Sequence variants of a minibinder against a CENP-V/GFA domain protein

The starting design is an 82-residue helical minibinder that rests mainly on its third and fourth helices, with a little support from its second. Its target is a CENP-V/GFA domain-containing protein from Gammaproteobacteria, or possibly one domain of that protein. All structures and binding outcomes here are computed predictions, not measured results.

Target sequence: MHKGSCLCGAVSFRLRTEPKAVSNCHCRMCQKQHGAAFATYASLPKADLEYVSGQEQLTSYYSSEGVVRKFCSICGSNIEWSGSKKFPDWVSIAVASLDTRFDPKSVKDIHLESRACWLQKNEGQVGSDYT

Starting binder sequence: GRHLSARQIRRLSRRELMEVLRELLEELAREAPPSSEVYHMMKQLIELALEDLRQAEAGRLSPAEARAADANAYRILIRTMN

The two are predicted to dock like this:
């Protein structure tokens, strides 16, 4: 059981099942959408994603064939994406939107061919930590 | 592709779940371009489910974990194939 929300709190949701298939997506679309080097997503059945409040505040962006991305219209927080035509019963949740502790057993990096070059500058660095 | 009803899926043994999941994975690979976000989402879901079922078959999971692995596999198939 997980809970999540957007930055401003207008959108809140629950996950009835543990999301799986956790990935760091380095594709250019994820970089642009999140303003980040990568975005972390996990997947679950769409029926197990329950919006508690503010679902009407979500804006849909149709980014590629059949893919729908949803974000808060007020604060811009990315919440979910789905491939509506091919796998209509599945959704991926932006892991950073979770408010409950989520500690998956494994996380895979995908689309590393598009990896942000500034991440590569830290490759091989040990013990570097900024808090 | 093959279509199974939810009733047919719920009757599958663990070995049969693994067979159907492998078939779905092969079908997915034939139908989706490698760069598709949808392809990667479903491929990863199916691969993790298969690995969990293999561990359950090998006796490497607790009873609760094995039940969760089976339930997850049924869920993937029911939400994907009927």
């Amino acid at each position: 059981m997980h809970k999540g929300s957007c930055l401003c709190g207008a959108v809140s949701f629950r996950l009835r099942t543990e999301p799986k298939a956790v990935s760091n997506c380095h594709c250019r679309m994820c970089q642009k959408q999140h303003g980040a080097a990568f975005a972390t997503y996990a997947s679950l059945p769409k029926a197990d994603l329950e919006y508690v409040s503010g679902q009407e505040q979500l804006t849909s962006y149709y980014s590629s064939e059949g893919v729908v991305r949803k974000f808060c219209s007020i604060c811009g927080s990315n919440i979910e994406w789905s491939g509506s035509k091919k796998f209509p019963d599945w959704v991926s949740i932006a892991v950073a939107s979770l408010d409950t502790r989520f500690d998956p057993k494994s996380v895979k990096d995908i689309h590393l061919e598009s990896r942000a070059c500034w991440l590569q500058k830290n490759e091989g660095q040990v013990g570097s930590d900024y808090t | 592709g093959r279509h199974l009803s939810a009733r047919q899926i719920r009757r599958l043994s663990r070995r049969e779940l693994m067979e159907v999941l492998r078939e779905l994975l092969e079908e997915l690979a034939r139908e989706a371009p490698p760069s598709s976000e949808v392809y990667h989402m479903m491929k990863q879901l199916i691969e993790l489910a298969l690995e969990d079922l293999r561990q359950a078959e090998a006796g490497r999971l607790s009873p609760a974990e094995a039940r969760a692995a089976d339930a997850n596999a049924y869920r993937i198939l029911i939400r994907t194939m009927n």

Helix 3 of the binder lies across the target's strands and a neighboring loop. Its V38, M41, M42 and L45 cover an aromatic patch formed by target W81, F87 and W90, while its Q44 hydrogen bonds to the backbone of target V22. From helix 4, binder I76, R79 and T80 gather around target W90. Salt bridges link binder E31 to target K86 and binder E37 to target R69. Each mutant is made from the running best and compared with it computationally, beginning with this design.

The first mutant carries S35Q, in a binder loop where the serine only grazes target H111. Our calculations indicate that the mutation is neutral toward complex formation. The glutamine cannot be placed with confidence, so there is no sign that its extra length finds a partner.

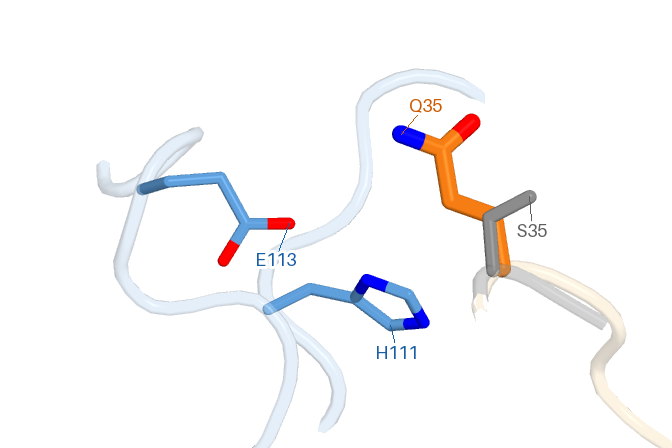
S35Q is shown with target H111 and E113, with the old side chain in gray, the new one in orange and the target's residues in blue. The close-ups each come from a single predicted structure, whose polar contacts are dashed; the text counts only contacts that most of the models share.

L45I changes a helix 3 leucine that lies against target K20, A21, S43 and W90. The sequence containing it is predicted to bind with about the same tightness, and it is not kept. The isoleucine touches target F87 and W90. Elsewhere, binder L48 reaches target K20 and binder R79 forms a salt bridge with target D89, but binder Q44 loses its hydrogen bond to the target backbone. These gains and losses may cancel.

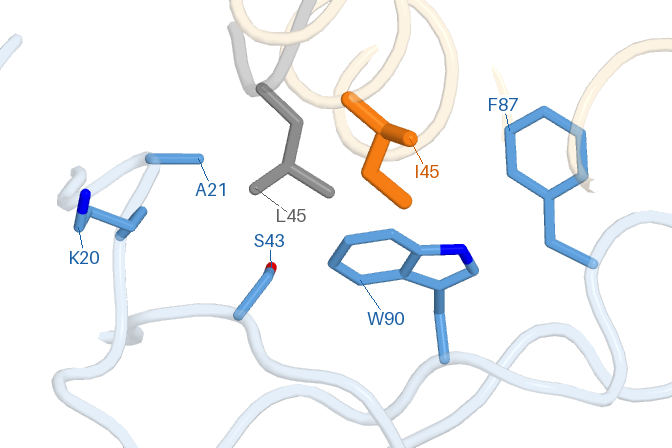
L45I is shown with target K20, A21, S43, F87 and W90.

L48Y puts an aromatic ring one turn farther along helix 3, where leucine touches target A21. Relative to the running best, this does essentially nothing to modelled binding. The tyrosine covers target K20 and A21, and binder E37 gains contacts with target S63, S64 and V67. However, binder L28, E31 and M41 lose touch with target F87, K86 and W90, respectively, which suggests an interface rearranged without net benefit.

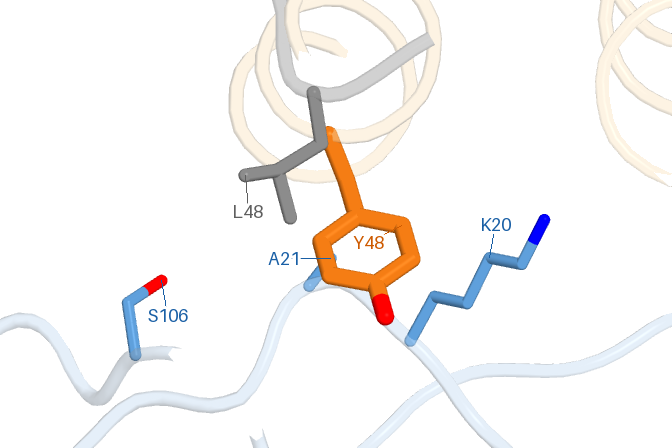
L48Y is shown with target K20, A21 and S106.

M42R replaces a helix 3 methionine that sits against target F87 and W90. Were the binder to take on this mutation, the expected result would be weaker binding. The arginine has no well-defined placement. A likely reason for the loss is that a charged group is costly to strip of water and replaces methionine poorly in this nonpolar spot.

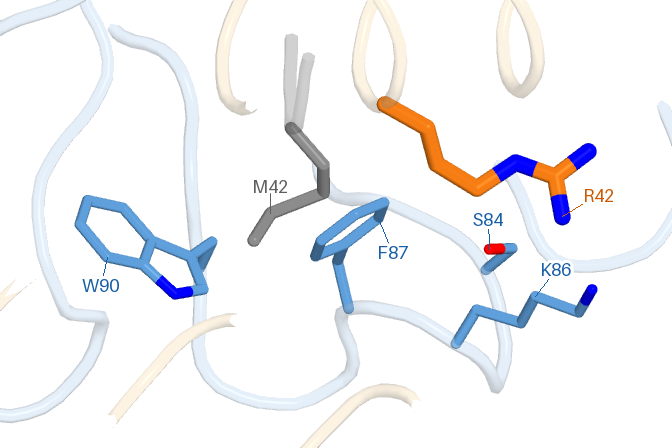
M42R is shown with target S84, K86, F87 and W90.

M41G removes the side chain of the adjacent methionine, which contacts target S43, W81 and W90. The calculations indicate that this disfavors complex formation. The glycine's position is uncertain, but it plausibly leaves the aromatic patch partly uncovered, and it may also loosen the helix.

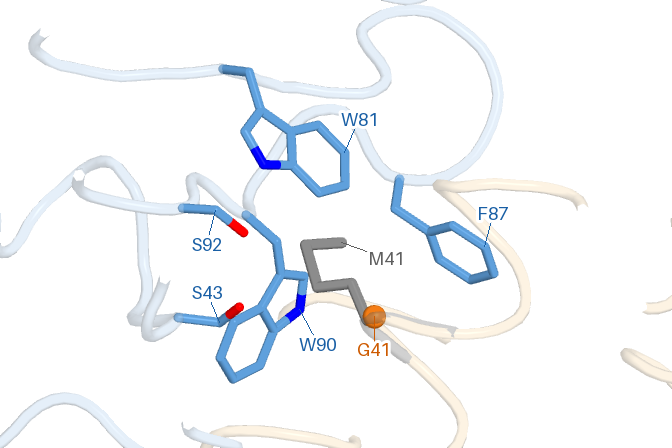
M41G, laid onto the earlier design's pose, is shown with target S43, W81, F87, W90 and S92.

E37G removes another helix 3 side chain, the glutamate that pairs with target R69 and leans on target W81. This sequence is predicted to bind more tightly, and it becomes the running best. The glycine hardly reaches W81 and the salt bridge is gone, so the contacts do not explain the gain. One possibility is that holding a carboxylate beside the tryptophan costs more in lost hydration than the salt bridge repays.

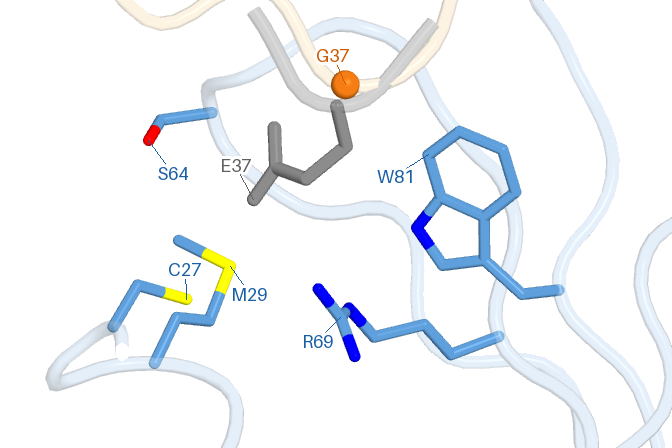
E37G is shown with target C27, M29, S64, R69 and W81.

With E37G carried forward, V38E alters the next residue, a valine touching target W81, G83 and F87. Its computed effect on binding is essentially nil. The glutamate still lies against both rings and hydrogen bonds to target S84, while binder M41 shifts from target W81 to F87. The new bond may just offset the cost of bringing a charge to this patch.

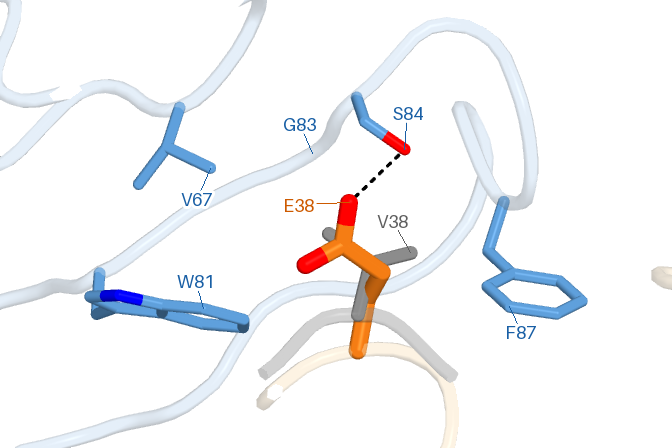
V38E is shown with target V67, W81, G83, S84 and F87.

E47Q neutralizes a helix 3 glutamate that forms a salt bridge with target K108. Were the binder to adopt it, predicted binding would stay about the same. The glutamine only brushes K108. The bridge apparently contributes little, as is common when water competes for both charges.

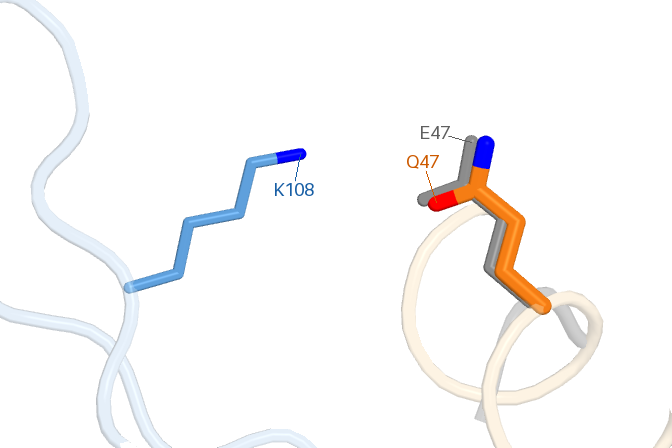
E47Q is shown with target K108.

E31Q makes the same exchange in helix 2, at the glutamate paired with target K86. Our calculations find it neutral toward complex formation. The glutamine keeps no consistent contact with the target, which suggests that this salt bridge is also dispensable.

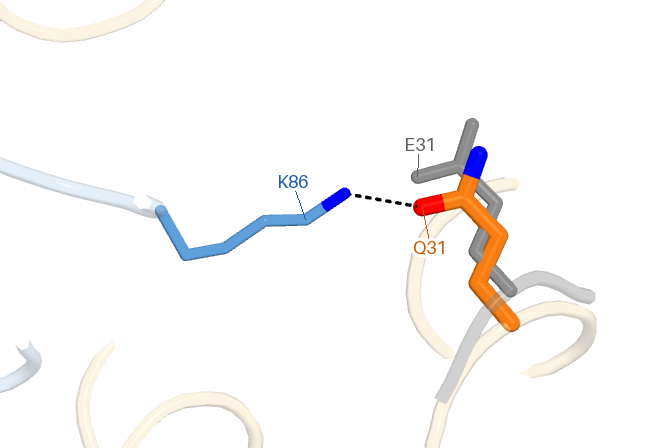
E31Q is shown with target K86.

G37I places a branched, nonpolar side chain where the binder's glycine scarcely meets target W81. The resulting sequence is modelled to bind about as tightly as the running best, so glycine stays. The isoleucine settles against W81, while a contact between binder Y39 and target K86 disappears. Since two such different residues fare alike, the earlier gain probably comes from removing glutamate rather than from anything special about glycine.

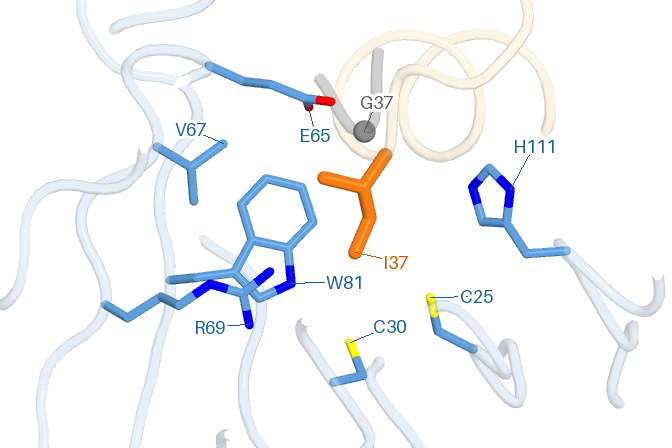
G37I is shown with target C25, C30, E65, V67, R69, W81 and H111.

R79V shortens and neutralizes a helix 4 residue that lies along target D89 and W90. Relative to the running best, it greatly improves predicted binding and is carried forward with E37G. The valine keeps both contacts and adds target P45. Binder N72 also comes against target K20, while binder Y39 leaves target K86. A compact nonpolar group probably fits the proline and tryptophan surface better than a long, charged chain that must give up mobility to bind.

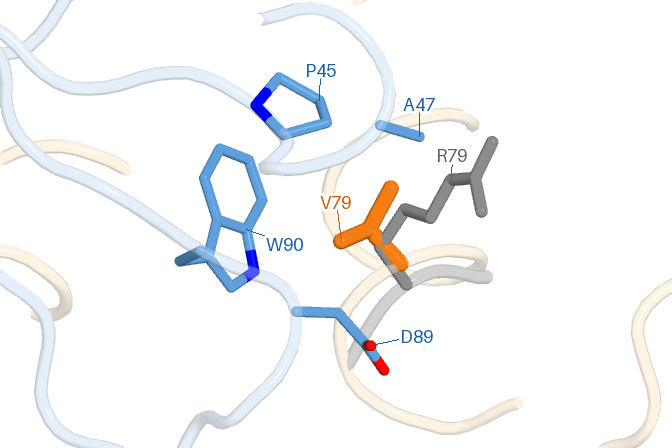
R79V is shown with target P45, A47, D89 and W90.

R75Q changes the arginine one turn earlier in helix 4, which rests on target P45. If the binder took it on, we would expect no real change in binding. The glutamine instead touches and hydrogen bonds to target K20. Binder N72 trades its packing against that lysine for a hydrogen bond, and binder V38 reaches target S84. This position seems to accommodate either polar side chain, and arginine stays.

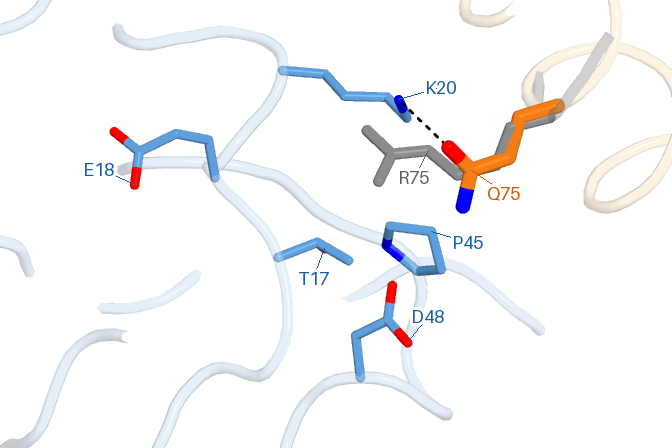
R75Q is shown with target T17, E18, K20, P45 and D48.

T80W enlarges a helix 4 threonine that touches target F87 and hydrogen bonds to target W90. The calculations indicate that it strongly disfavors complex formation. The new tryptophan still meets F87, but the hydrogen bond is lost. Threonine's small size and hydroxyl group probably suit this site, although one mutant cannot separate the missing bond from the added bulk.

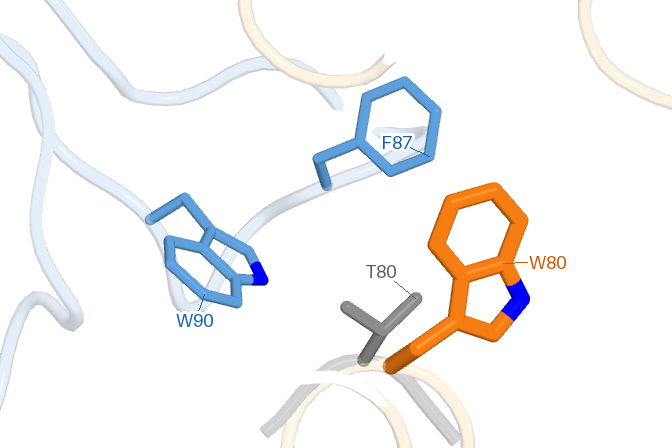
T80W is shown with target F87 and W90.

L45I is now tested alongside E37G and R79V, in a binder whose leucine contacts target K20, A21 and W90. This sequence is predicted to bind more tightly and becomes the running best. The isoleucine retains K20 and W90. Binder V38 gains target S84 and binder N72 hydrogen bonds to target K20, while binder M41 loses target W81. The same mutation is neutral in the starting design, so its value appears to depend on context, perhaps because the other mutations alter how the helices sit.

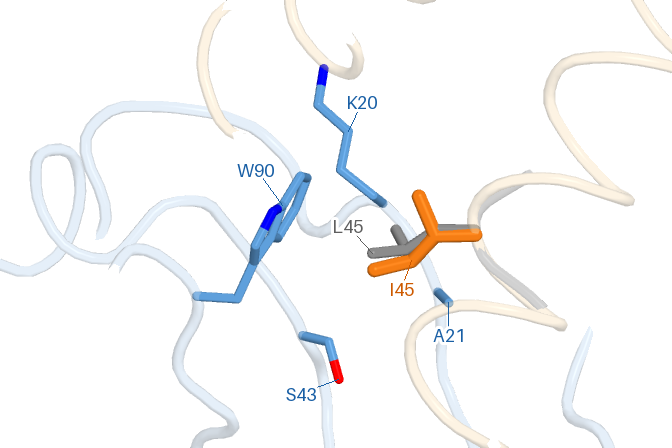
L45I is shown with target K20, A21, S43 and W90.

E31D shortens the helix 2 glutamate that pairs with target K86. Compared with the running best, it does essentially nothing to computed binding. The aspartate preserves that salt bridge, though the one between binder E47 and target K108 is lost. This agrees with the glutamine mutants in suggesting that neither pair matters much on its own.

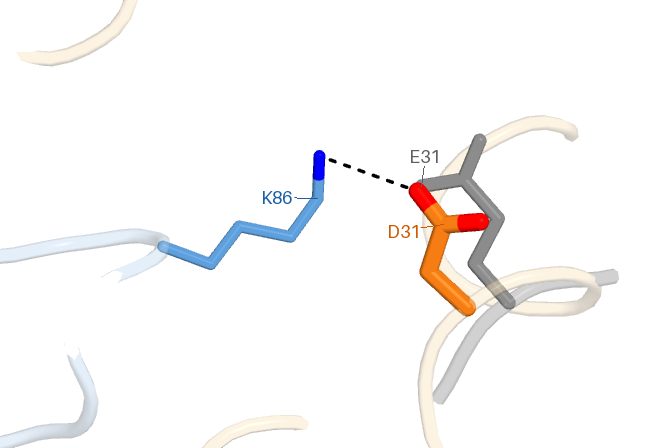
E31D is shown with target K86.

V79A trims the helix 4 valine that sits against target P45, D89 and W90. Were the binder to take on this mutation, the predicted result would be reduced binding, so valine stays. The alanine still touches P45 and W90 but no longer reaches D89. Because valine outranks both arginine and alanine, the site seems to favor a compact nonpolar side chain with enough bulk to fill it.

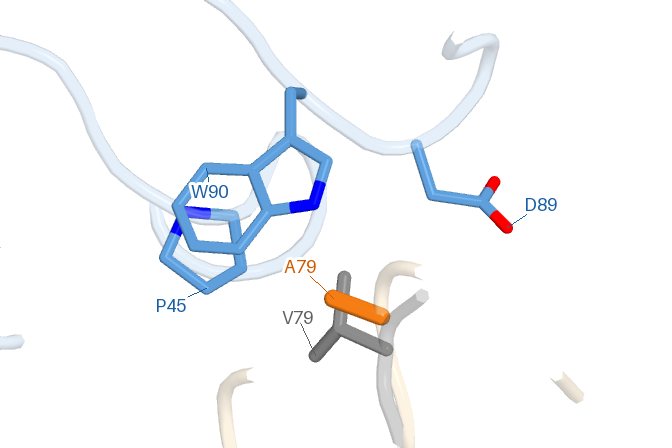
V79A is shown with target P45, D89 and W90.

The best design of the series carries E37G, L45I and R79V. It is predicted to bind far better than the start, and its interface is modelled with confidence.

Final binder sequence: GRHLSARQIRRLSRRELMEVLRELLEELAREAPPSSGVYHMMKQIIELALEDLRQAEAGRLSPAEARAADANAYRILIVTMN

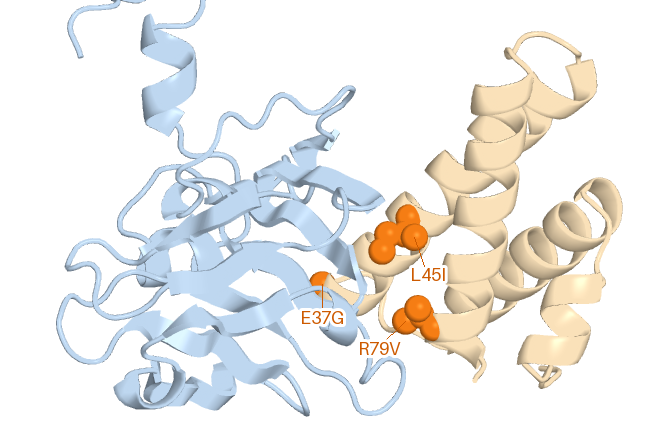
The whole final complex is shown with the target in pale blue, the binder in pale orange and the side chains that differ from the start as orange spheres.

Against this target, the predictions favor close-fitting nonpolar cover for W81, F87, W90 and nearby P45. On the binder, that means methionine at positions 41 and 42, valine at 79, and isoleucine at 45 once G37 and V79 are present. Position 80 appears to favor a small residue able to hydrogen bond to target W90, as threonine does, and position 37 does about equally well with glycine or isoleucine. Binder L28, H40, Q44 and I76 contact the target in both the starting and final designs, but their importance is untested.

Binder positions 31, 35, 38, 47, 48 and 75 tolerate the replacements tried, and individual salt bridges appear to count for less than the fit against the aromatic patch. The predictions argue against glutamate at 37, glycine at 41, arginine at 42, either arginine or alanine at 79, and a bulky tryptophan at 80.